# Substitutions in a minibinder against a GntR C-terminal domain-containing protein

The target is a GntR C-terminal domain-containing protein from Bacillales.

Target sequence, possibly a single domain: MTLEIQPLQLEYEFLQVLLEARAPLGASTLVHTLGKKYALSQATIGRKLMEFDYEGYTVLKGRRGRVLTEKGVARVHYLEKKLQQKNVNSQLLRLLNNSGESALLDVLVARRALEREIASLAAIRATPEEITLLEASIASQLELLSRDIIPYEQDREFHMLLALAARNQVLLHAVQLVWQTGRDFLETADIRRTVGSALVVDHRNILDAVIAGSAEQAEAAMVTHINQMIEDVKRYYAIQNQEQPGS

Starting binder: MRESAFSDYSIEPLEFALKILRRLLSQVLSFGSSSSSSKSKASLYRKMIKEVKKLLKKKKKEEKKQ

The predicted pose of the binder on its target:
């Protein structure tokens, strides 16, 4: 397995070691620490230090090595913030791709929190054109189901159209992050088919509430919809545990 | 009457709407091509496609000016 560090993380770790040192550091110290951790040669570390000198982040203090400049200190703080944001996003993506009952239930609970508000806002803000598209999505789902085709994409389309109709860009991007791989739609559709659950009835109830312009009814219908998916997941895994106990 | 229902969409939502509309048009033409209901739906989807394409062109042009 290759342990390759990302360029920004490497830059941060170099500069952070220099920030934490109270004296100039030579390349040999960096080889001993970061070089061994990431299999970096002394030549590679030397080139990185010359790059930092050029950028104005470090300065030589004679033969003792380098220290950070004020610009270098500011660069460490910038990188720390940027990498923290990237790390938070990466952790969420990992959780969203986890397998098993607990992971899927956590995703559905997050969807319920976001999508109940999306449904509420859509009931107030949806246009007649958006309602036409929502109607067409339901009709497409019914058509595919009549042919024994699980309408994974049309299911996601329905929820995406609602998110657009809600007219809140933060909610839209938050729920898109949760849906990112489409894994939730694929896994829950397979599970719901296995336990014989009816998919499109819930969507009809949501759309009827949106057409009625009732934020309260749309919220309740979406909560009911996702609670049914949660129930289906729990039933599926209860059946699996009975058929394969101890697995 | 009023501005387009999609006029406040940014480029990515417009492209999403266009993808849906093209799929719906294709489905209507495949399954119910000769019925009065299918003809009415096809006409509606074509109208909405034209509107969305017009908005996409406008929004992409505006983005290039920045």
């Amino acid at each position: 397995m290759t342990l390759e560090i990302q360029p920004l993380q490497l830059e941060y770790e170099f500069l952070q070691v220099l920030l934490e040192a109270r004296a100039p550091l030579g390349a040999s110290t960096l080889v001993h620490t970061l070089g061994k951790k990431y299999a970096l040669s002394q030549a590679t570390i030397g080139r990185k230090l010359m790059e930092f000198d050029y950028e104005g982040y470090t300065v030589l203090k004679g033969r003792r090595g380098r220290v950070l400049t004020e610009k270098g200190v500011a660069r460490v703080h910038y990188l720390e913030k940027k990498l923290q944001q990237k790390n938070v996003n990466s952790q969420l993506l990992r959780l969203l791709n986890n397998s098993g009952e607990s992971a899927l239930l956590d995703v559905l609970v997050a969807r319920r929190a976001l999508e109940r508000e999306i449904a509420s806002l859509a009931a107030i803000r949806a246009t007649p054109e958006e309602i036409t598209l929502l109607e067409a999505s339901i009709a497409s789902q019914l058509e595919l189901l009549s042919r024994d085709i699980i309408p994974y994409e049309q299911d996601r389309e329905f929820h995406m159209l609602l998110a657009l109709a809600a007219r809140n860009q933060v909610l839209l991007h938050a729920v898109q992050l949760v849906w990112q791989t489409g894994r939730d739609f694929l896994e829950t559709a397979d599970i719901r088919r296995t336990v014989g659950s009816a998919l499109v009835v819930d969507h009809r109830n949501i759309l009827d509430a949106v057409i009625a312009g009732s934020a309260e009814q749309a919220e309740a219908a979406m909560v009911t919809h996702i609670n049914q998916m949660i129930e289906d997941v729990k039933r599926y895994y209860a059946i699996q545990n009975q058929e394969q106990p101890g697995s | 009457m009023r501005e387009s229902a999609f006029s406040d969409y940014s480029i990515e939502p417009l492209e999403f709407a266009l993808k849906i509309l093209r799929r719906l048009l294709s489905q209507v033409l495949s399954f119910g091509s000769s019925s009065s209901s299918s003809k009415s739906k096809a006409s509606l989807y074509r109208k909405m496609i034209k509107e969305v394409k017009k908005l996409l062109k406008k929004k992409k042009k505006e983005e290039k000016k920045q």

Nothing here was measured: all structures and effects on binding are a model's predictions.

## Design 1: Arg23Leu + Met48Phe

Judged against the reference (the best design so far, here the starting binder), this variant's predicted hold on the target is looser.

In the binder's first helix, Arg23 forms a salt bridge with target Glu157. Leucine has no charge and rests against target Met160 instead. In the second helix, Phe48 keeps methionine's contacts with target Glu129 and Leu133 and adds Glu130. The binder also sits differently, so the lost salt bridge may be only part of the explanation.

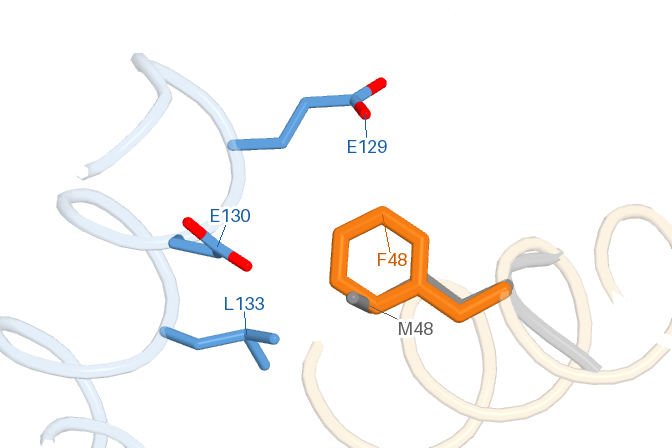
Met48Phe near target Glu129, Glu130 and Leu133, with the old binder overlaid on the new pose (old side chain gray, new orange, target residues blue). The close-ups each come from a single predicted structure, whose polar contacts are dashed; the text follows the consensus of the predictions, so the two can differ.

## Design 2: Phe16Tyr + Leu21Pro

By the model's reckoning, this variant is a far weaker binder than the reference.

Binder Phe16 normally lies against target Glu157, Met160, Leu161 and Leu164, while binder Leu21 meets target Leu133. The variant cannot be placed reliably on the target. Proline lacks the backbone hydrogen that a helix needs and may distort the first helix, though tyrosine's hydroxyl could also contribute.

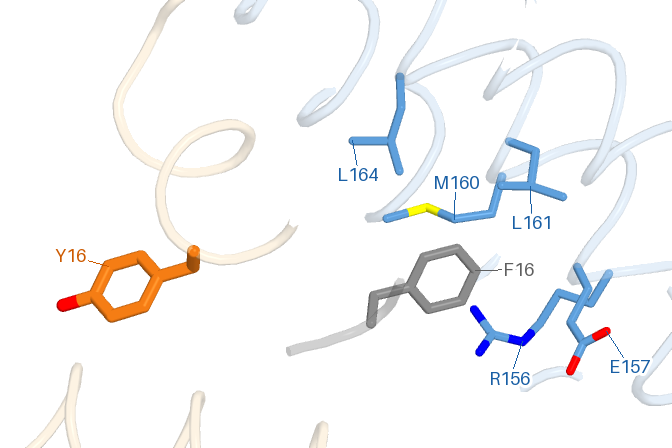
Phe16Tyr overlaid on the earlier pose, with target Arg156, Glu157, Met160, Leu161 and Leu164.

## Design 3: Tyr9Ala + Gln27Tyr

The predicted effect of this pair is a large drop in target engagement.

Tyr9, in the binder's opening loop, hydrogen-bonds to target Glu130 and leans on Leu164. Gln27, in its first helix, hydrogen-bonds to target Ser140. Alanine can supply neither Tyr9's ring nor its hydroxyl, which may unmoor the loop, but the model finds no dependable binding arrangement to inspect.

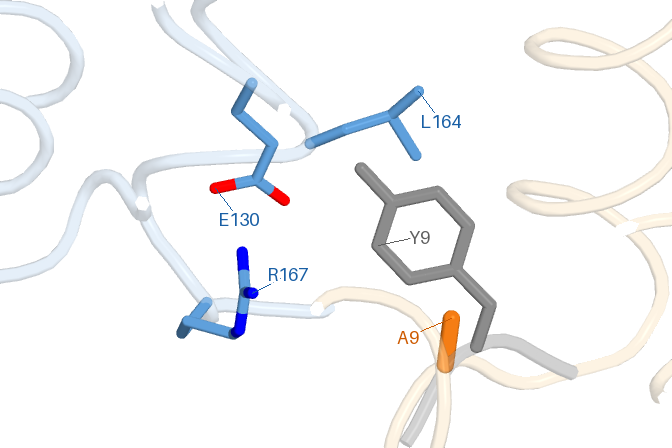
Tyr9Ala with target Glu130, Leu164 and Arg167.

## Design 4: Arg2His + Gln27Tyr

With these substitutions in place, predicted binding is weaker than for the reference.

Binder position 2, in the loop, makes no lasting contact as either residue. Tyr27 lies against target Ser140 and Glu143 but loses glutamine's hydrogen bond, possibly a poor trade. The setback is smaller than in design 3, which shares Gln27Tyr, suggesting that Tyr9Ala does harm of its own there.

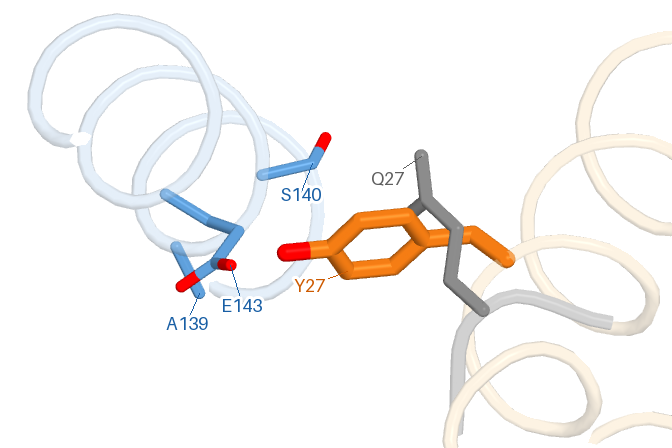
Gln27Tyr with target Ala139, Ser140 and Glu143.

## Design 5: Leu24Tyr + Lys41Leu

Compared with the reference, this variant has a firmer modelled hold on the target.

Leu24, in the binder's first helix, contacts only target Ala136. Tyrosine spreads across target Leu133, Ala136 and Ser137 and hydrogen-bonds to the backbone of Ser137. A broad ring with a polar tip seems well suited to this stretch of target helix. Binder position 41, in the second helix, has no stable contact before or after, so Tyr24 offers the likelier explanation, although it is not tested alone. Both substitutions pass into the new reference.

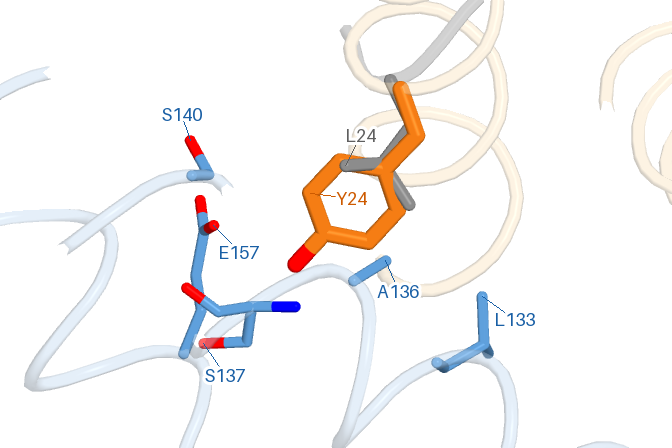
Leu24Tyr with target Leu133, Ala136, Ser137, Ser140 and Glu157.

## Design 6: Leu21Glu + Arg23Lys

The model rates this variant a much weaker binder than the reference.

No trustworthy bound structure emerges, but the old contacts suggest reasons. Glutamate puts a charge where binder Leu21 meets the hydrophobic target Leu133, and shielding a charge from water is costly. Lysine keeps Arg23's positive charge, but its shorter reach may suit the salt bridge to target Glu157 less well.

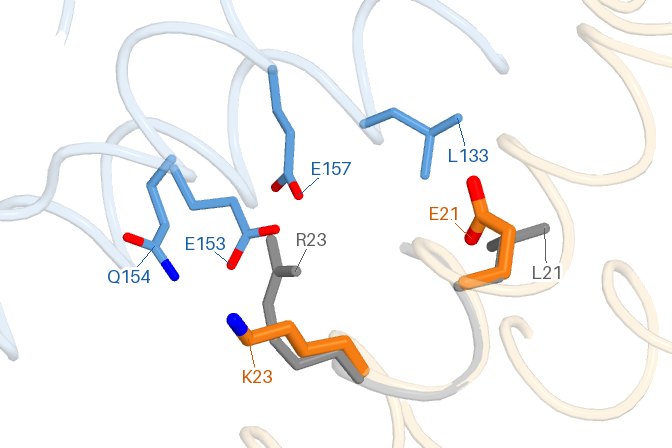
Leu21Glu + Arg23Lys overlaid on the earlier pose, with target Leu133, Glu153, Gln154 and Glu157.

## Design 7: Ile20Leu + Leu21Ile

Computed target engagement improves with this pair.

These neighbors in the binder's first helix keep their partners: target Glu157 and Leu161 for position 20, and target Leu133 for position 21. The contacts therefore do not explain the gain. Leucine and isoleucine are the same size but branch at different carbons, so a closer fit is plausible. Both substitutions join Leu24Tyr + Lys41Leu in the reference.

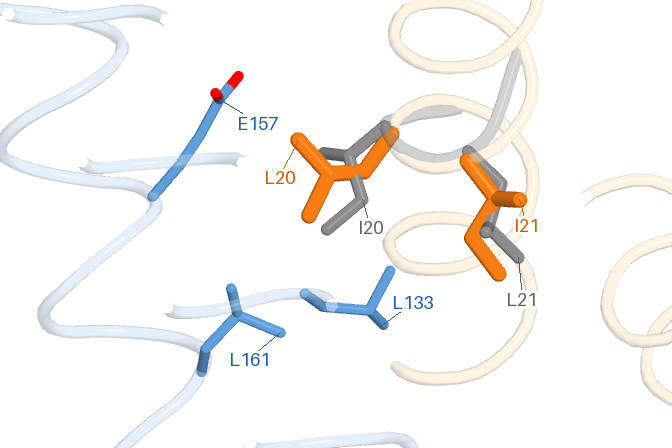
Ile20Leu + Leu21Ile with target Leu133, Glu157 and Leu161.

## Design 8: Pro13Asn + Lys61Ala

With this pair in place, binding is expected to be about the same as for the reference.

Early in the binder's first helix, Asn13 touches target Leu164 just as proline does, so that contact apparently does not require proline's ring. Binder position 61, in the second helix, has no persistent contact either way. Ties leave the reference unchanged.

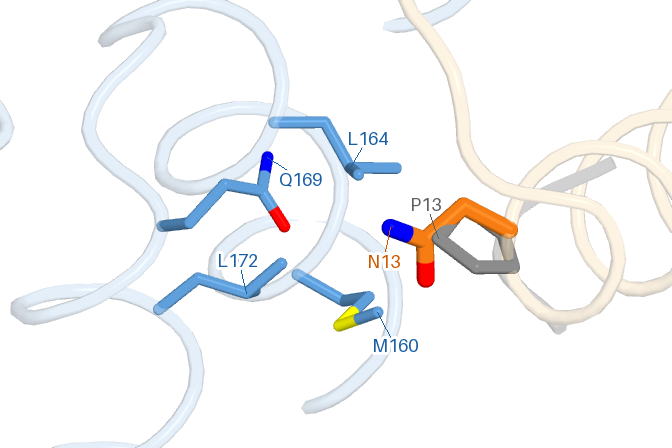
Pro13Asn with target Met160, Leu164, Gln169 and Leu172.

## Design 9: Asp8Pro + Leu44Ala

Set beside the reference, this variant's predicted hold is neither firmer nor looser.

In the binder's loop, Asp8 rests against target Arg167 and forms a salt bridge with it. Proline keeps the packing without the charge, hinting that this bridge is dispensable. In the binder's second helix, Leu44 only grazes target Thr132, so alanine gives up little.

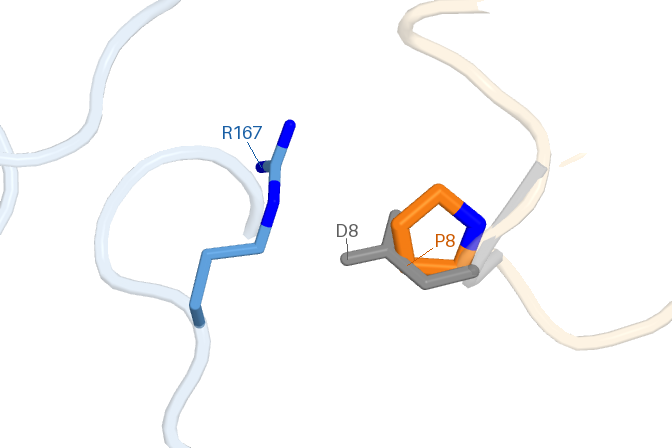
Asp8Pro with target Arg167.

## Design 10: Gln27Glu + Ser40Arg

By the model's estimate, this variant is as good a binder as the reference.

In the current reference, binder Gln27 only brushes target Ser140. Glutamate, a good acceptor for serine's hydroxyl, makes a hydrogen bond there without evident benefit, perhaps because water competes for the same groups. Binder position 40, in the second helix, finds no regular partner as serine or arginine.

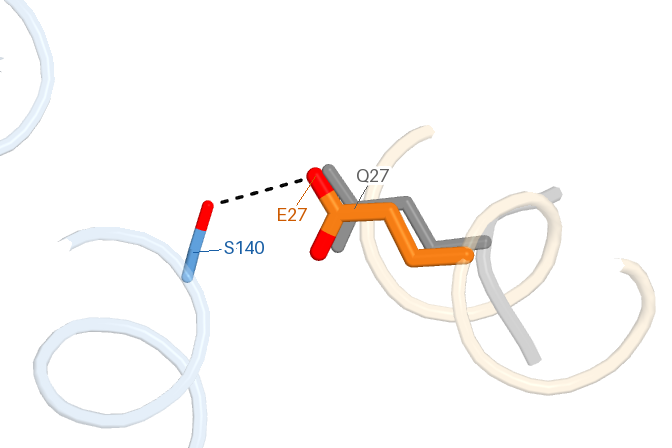
Gln27Glu with target Ser140.

## Design 11: Phe16Tyr + Leu41Lys

Together, these substitutions reduce predicted engagement of the target.

Where binder Phe16 spans target Glu157, Met160, Leu161 and Leu164, tyrosine retains only Met160. Its hydroxyl may fit poorly on this largely hydrophobic patch. Restoring lysine at binder position 41 removes a faint contact that Leu41 now makes with target Thr132, and elsewhere binder Tyr24 loses its hydrogen bond to target Ser137. The contacts point toward Phe16Tyr, but the reversion could share the blame.

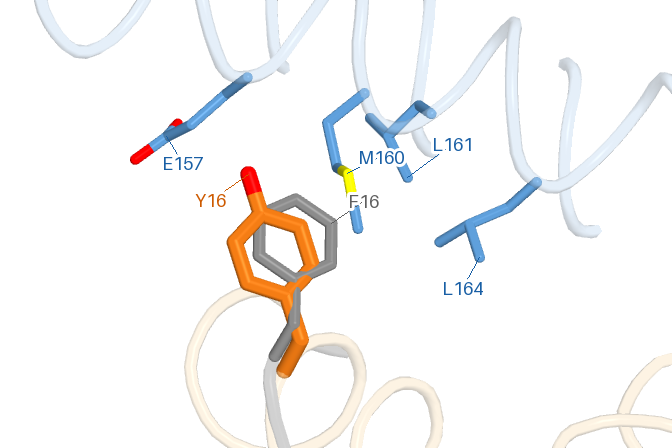
Phe16Tyr with target Glu157, Met160, Leu161 and Leu164.

## Design 12: Glu3Pro + Gln27Glu

With these two in place, modelled binding roughly matches that of the reference.

Position 3 in the binder's loop makes no sustained contact as either residue. Glu27 again turns a glancing touch on target Ser140 into a hydrogen bond. As in design 10, an extra hydrogen bond does not by itself guarantee a better design.

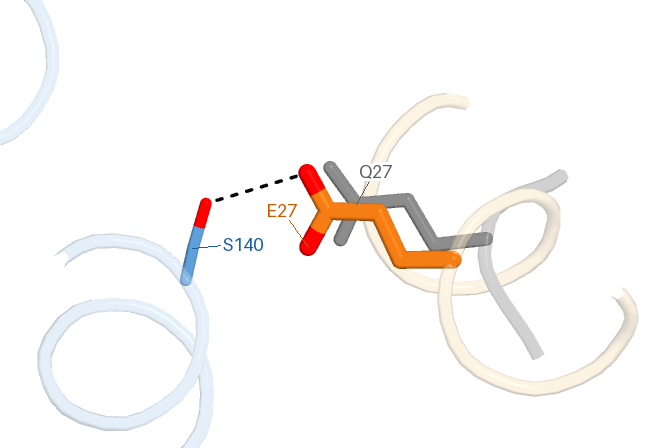
Gln27Glu beside target Ser140.

## Design 13: Asp8Glu + Met48Asn

Judged against the reference, this variant's computed hold is far looser.

Binder Glu8 preserves the salt bridge with target Arg167 but no longer packs against it. Binder Met48 lies across target Glu129, Thr132 and Leu133, whereas the shorter, polar asparagine scarcely reaches Glu129. The second helix thus loses its main foothold, which is probably the larger cost, though the two effects are not separated.

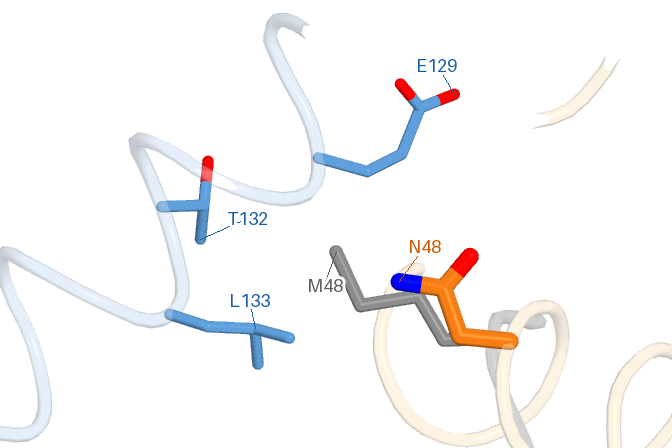
Met48Asn with target Glu129, Thr132 and Leu133.

## Design 14: Ala5Arg + Pro13Leu

The model reckons this variant a weaker binder than the reference.

In the binder's loop, Arg5 keeps alanine's contacts with target Thr127 and Glu129 and its backbone hydrogen bond to Arg167, and adds a salt bridge to Glu129. Binder Leu13 reaches target Leu172 as well as Leu164. Meanwhile, packing is lost between binder Asp8 and target Arg167, and between binder Phe16 and target Leu161. The bulkier side chains may win local contacts by nudging other residues out of place.

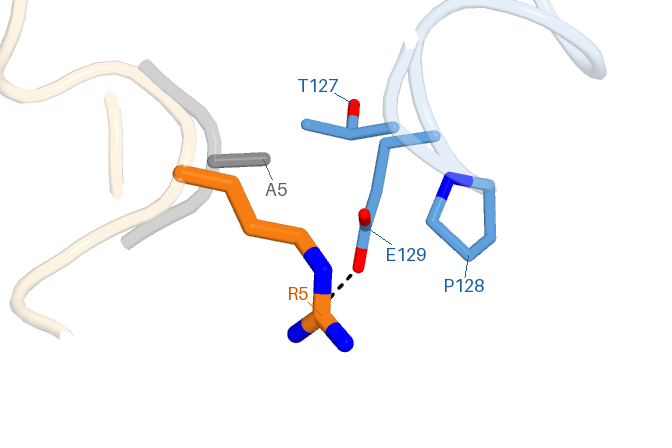
Ala5Arg with target Thr127, Pro128 and Glu129.

## Design 15: Asp8Pro + Ser40Glu

Predicted target engagement with this pair is comparable to that of the reference.

Binder Pro8 again stays against target Arg167 without the salt bridge, and binder position 40 still has no settled contact. That position has now accepted either charge, as one might expect away from the interface.

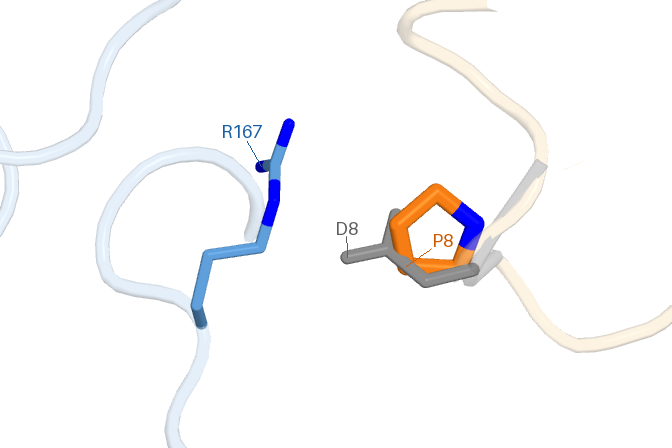
Asp8Pro beside target Arg167.

## Design 16: Asp8Pro + Met48Ala

With both substitutions in place, predicted binding is far weaker than for the reference.

The model cannot settle on where this variant sits. Because Asp8Pro, next to target Arg167, is tolerated in designs 9 and 15, suspicion falls on Met48Ala. A methyl group is probably too small to replace methionine's reach across target Glu129, Thr132 and Leu133, echoing the result with asparagine.

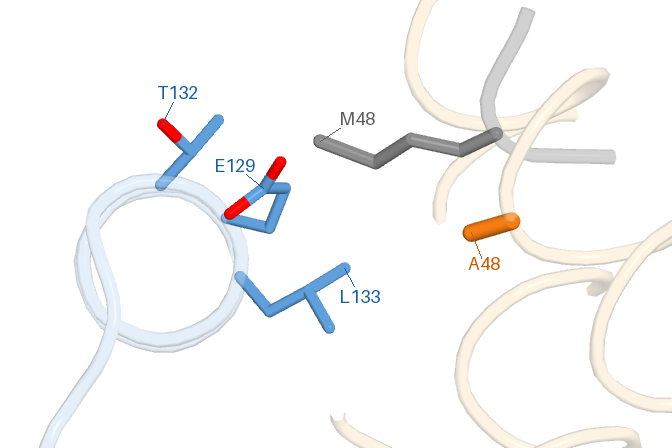
Met48Ala with target Glu129, Thr132 and Leu133.

## Design 17: Leu20Lys + Tyr45Trp

Relative to the reference, this variant's modelled hold is much looser.

Lysine brings a charge to where binder Leu20 meets target Glu157 and Leu161. It might pair with the glutamate, but would be a poor neighbor for the leucine. In the binder's second helix, Tyr45 skims target Thr132, Leu133 and Ala136, and the larger tryptophan could crowd them. The variant's placement is too uncertain to confirm either idea.

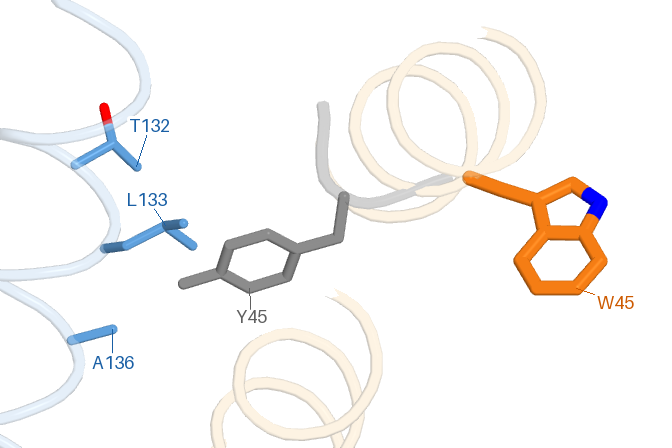
Tyr45Trp overlaid on the earlier pose, with target Thr132, Leu133 and Ala136.

## The final design: Ile20Leu + Leu21Ile + Leu24Tyr + Lys41Leu

Design 7 is the best overall. It is predicted to bind far better than the starting binder, and its interface is modelled with confidence.

Final sequence: MRESAFSDYSIEPLEFALKLIRRYLSQVLSFGSSSSSSKSLASLYRKMIKEVKKLLKKKKKEEKKQ

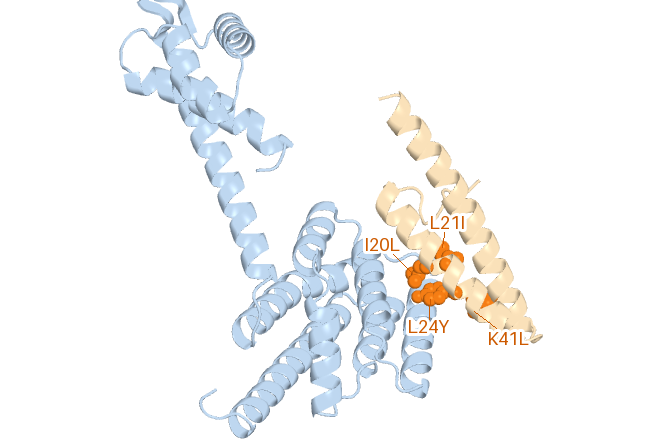
The final complex, with the target pale blue, the binder pale orange and side chains that differ from the start as orange spheres.

## What this target wants from a binder

The predictions favor a hydrophobic face on the binder's first helix: Phe16 on target Met160, Leu161 and Leu164, Leu20 on target Leu161, and Ile21 on target Leu133. Alongside these, binder Tyr24 adds a ring and a hydrogen bond to the backbone of target Ser137, and binder Arg23 pairs with target Glu157.

On the binder's second helix, they favor a long, flexible, nonpolar side chain at position 48, with methionine the best of those tried. In its loop, they favor keeping small Ala5 and the Tyr9 hydrogen bond to target Glu130. Binder Phe6 also packs against target Glu129 and Leu133 but is never varied, and binder Arg2 forms a salt bridge with target Glu129 in the final model.

Binder positions 3, 40, 44 and 61 appear tolerant, as do the substitutions Asp8Pro, Pro13Asn and Gln27Glu. The predictions argue against charges at 20 or 21, proline at 21, a hydroxyl at 16, short side chains at 9 or 48, and extra bulk at 5, 13, 27 or 45. Because every substitution comes with a partner, each of these preferences remains an inference.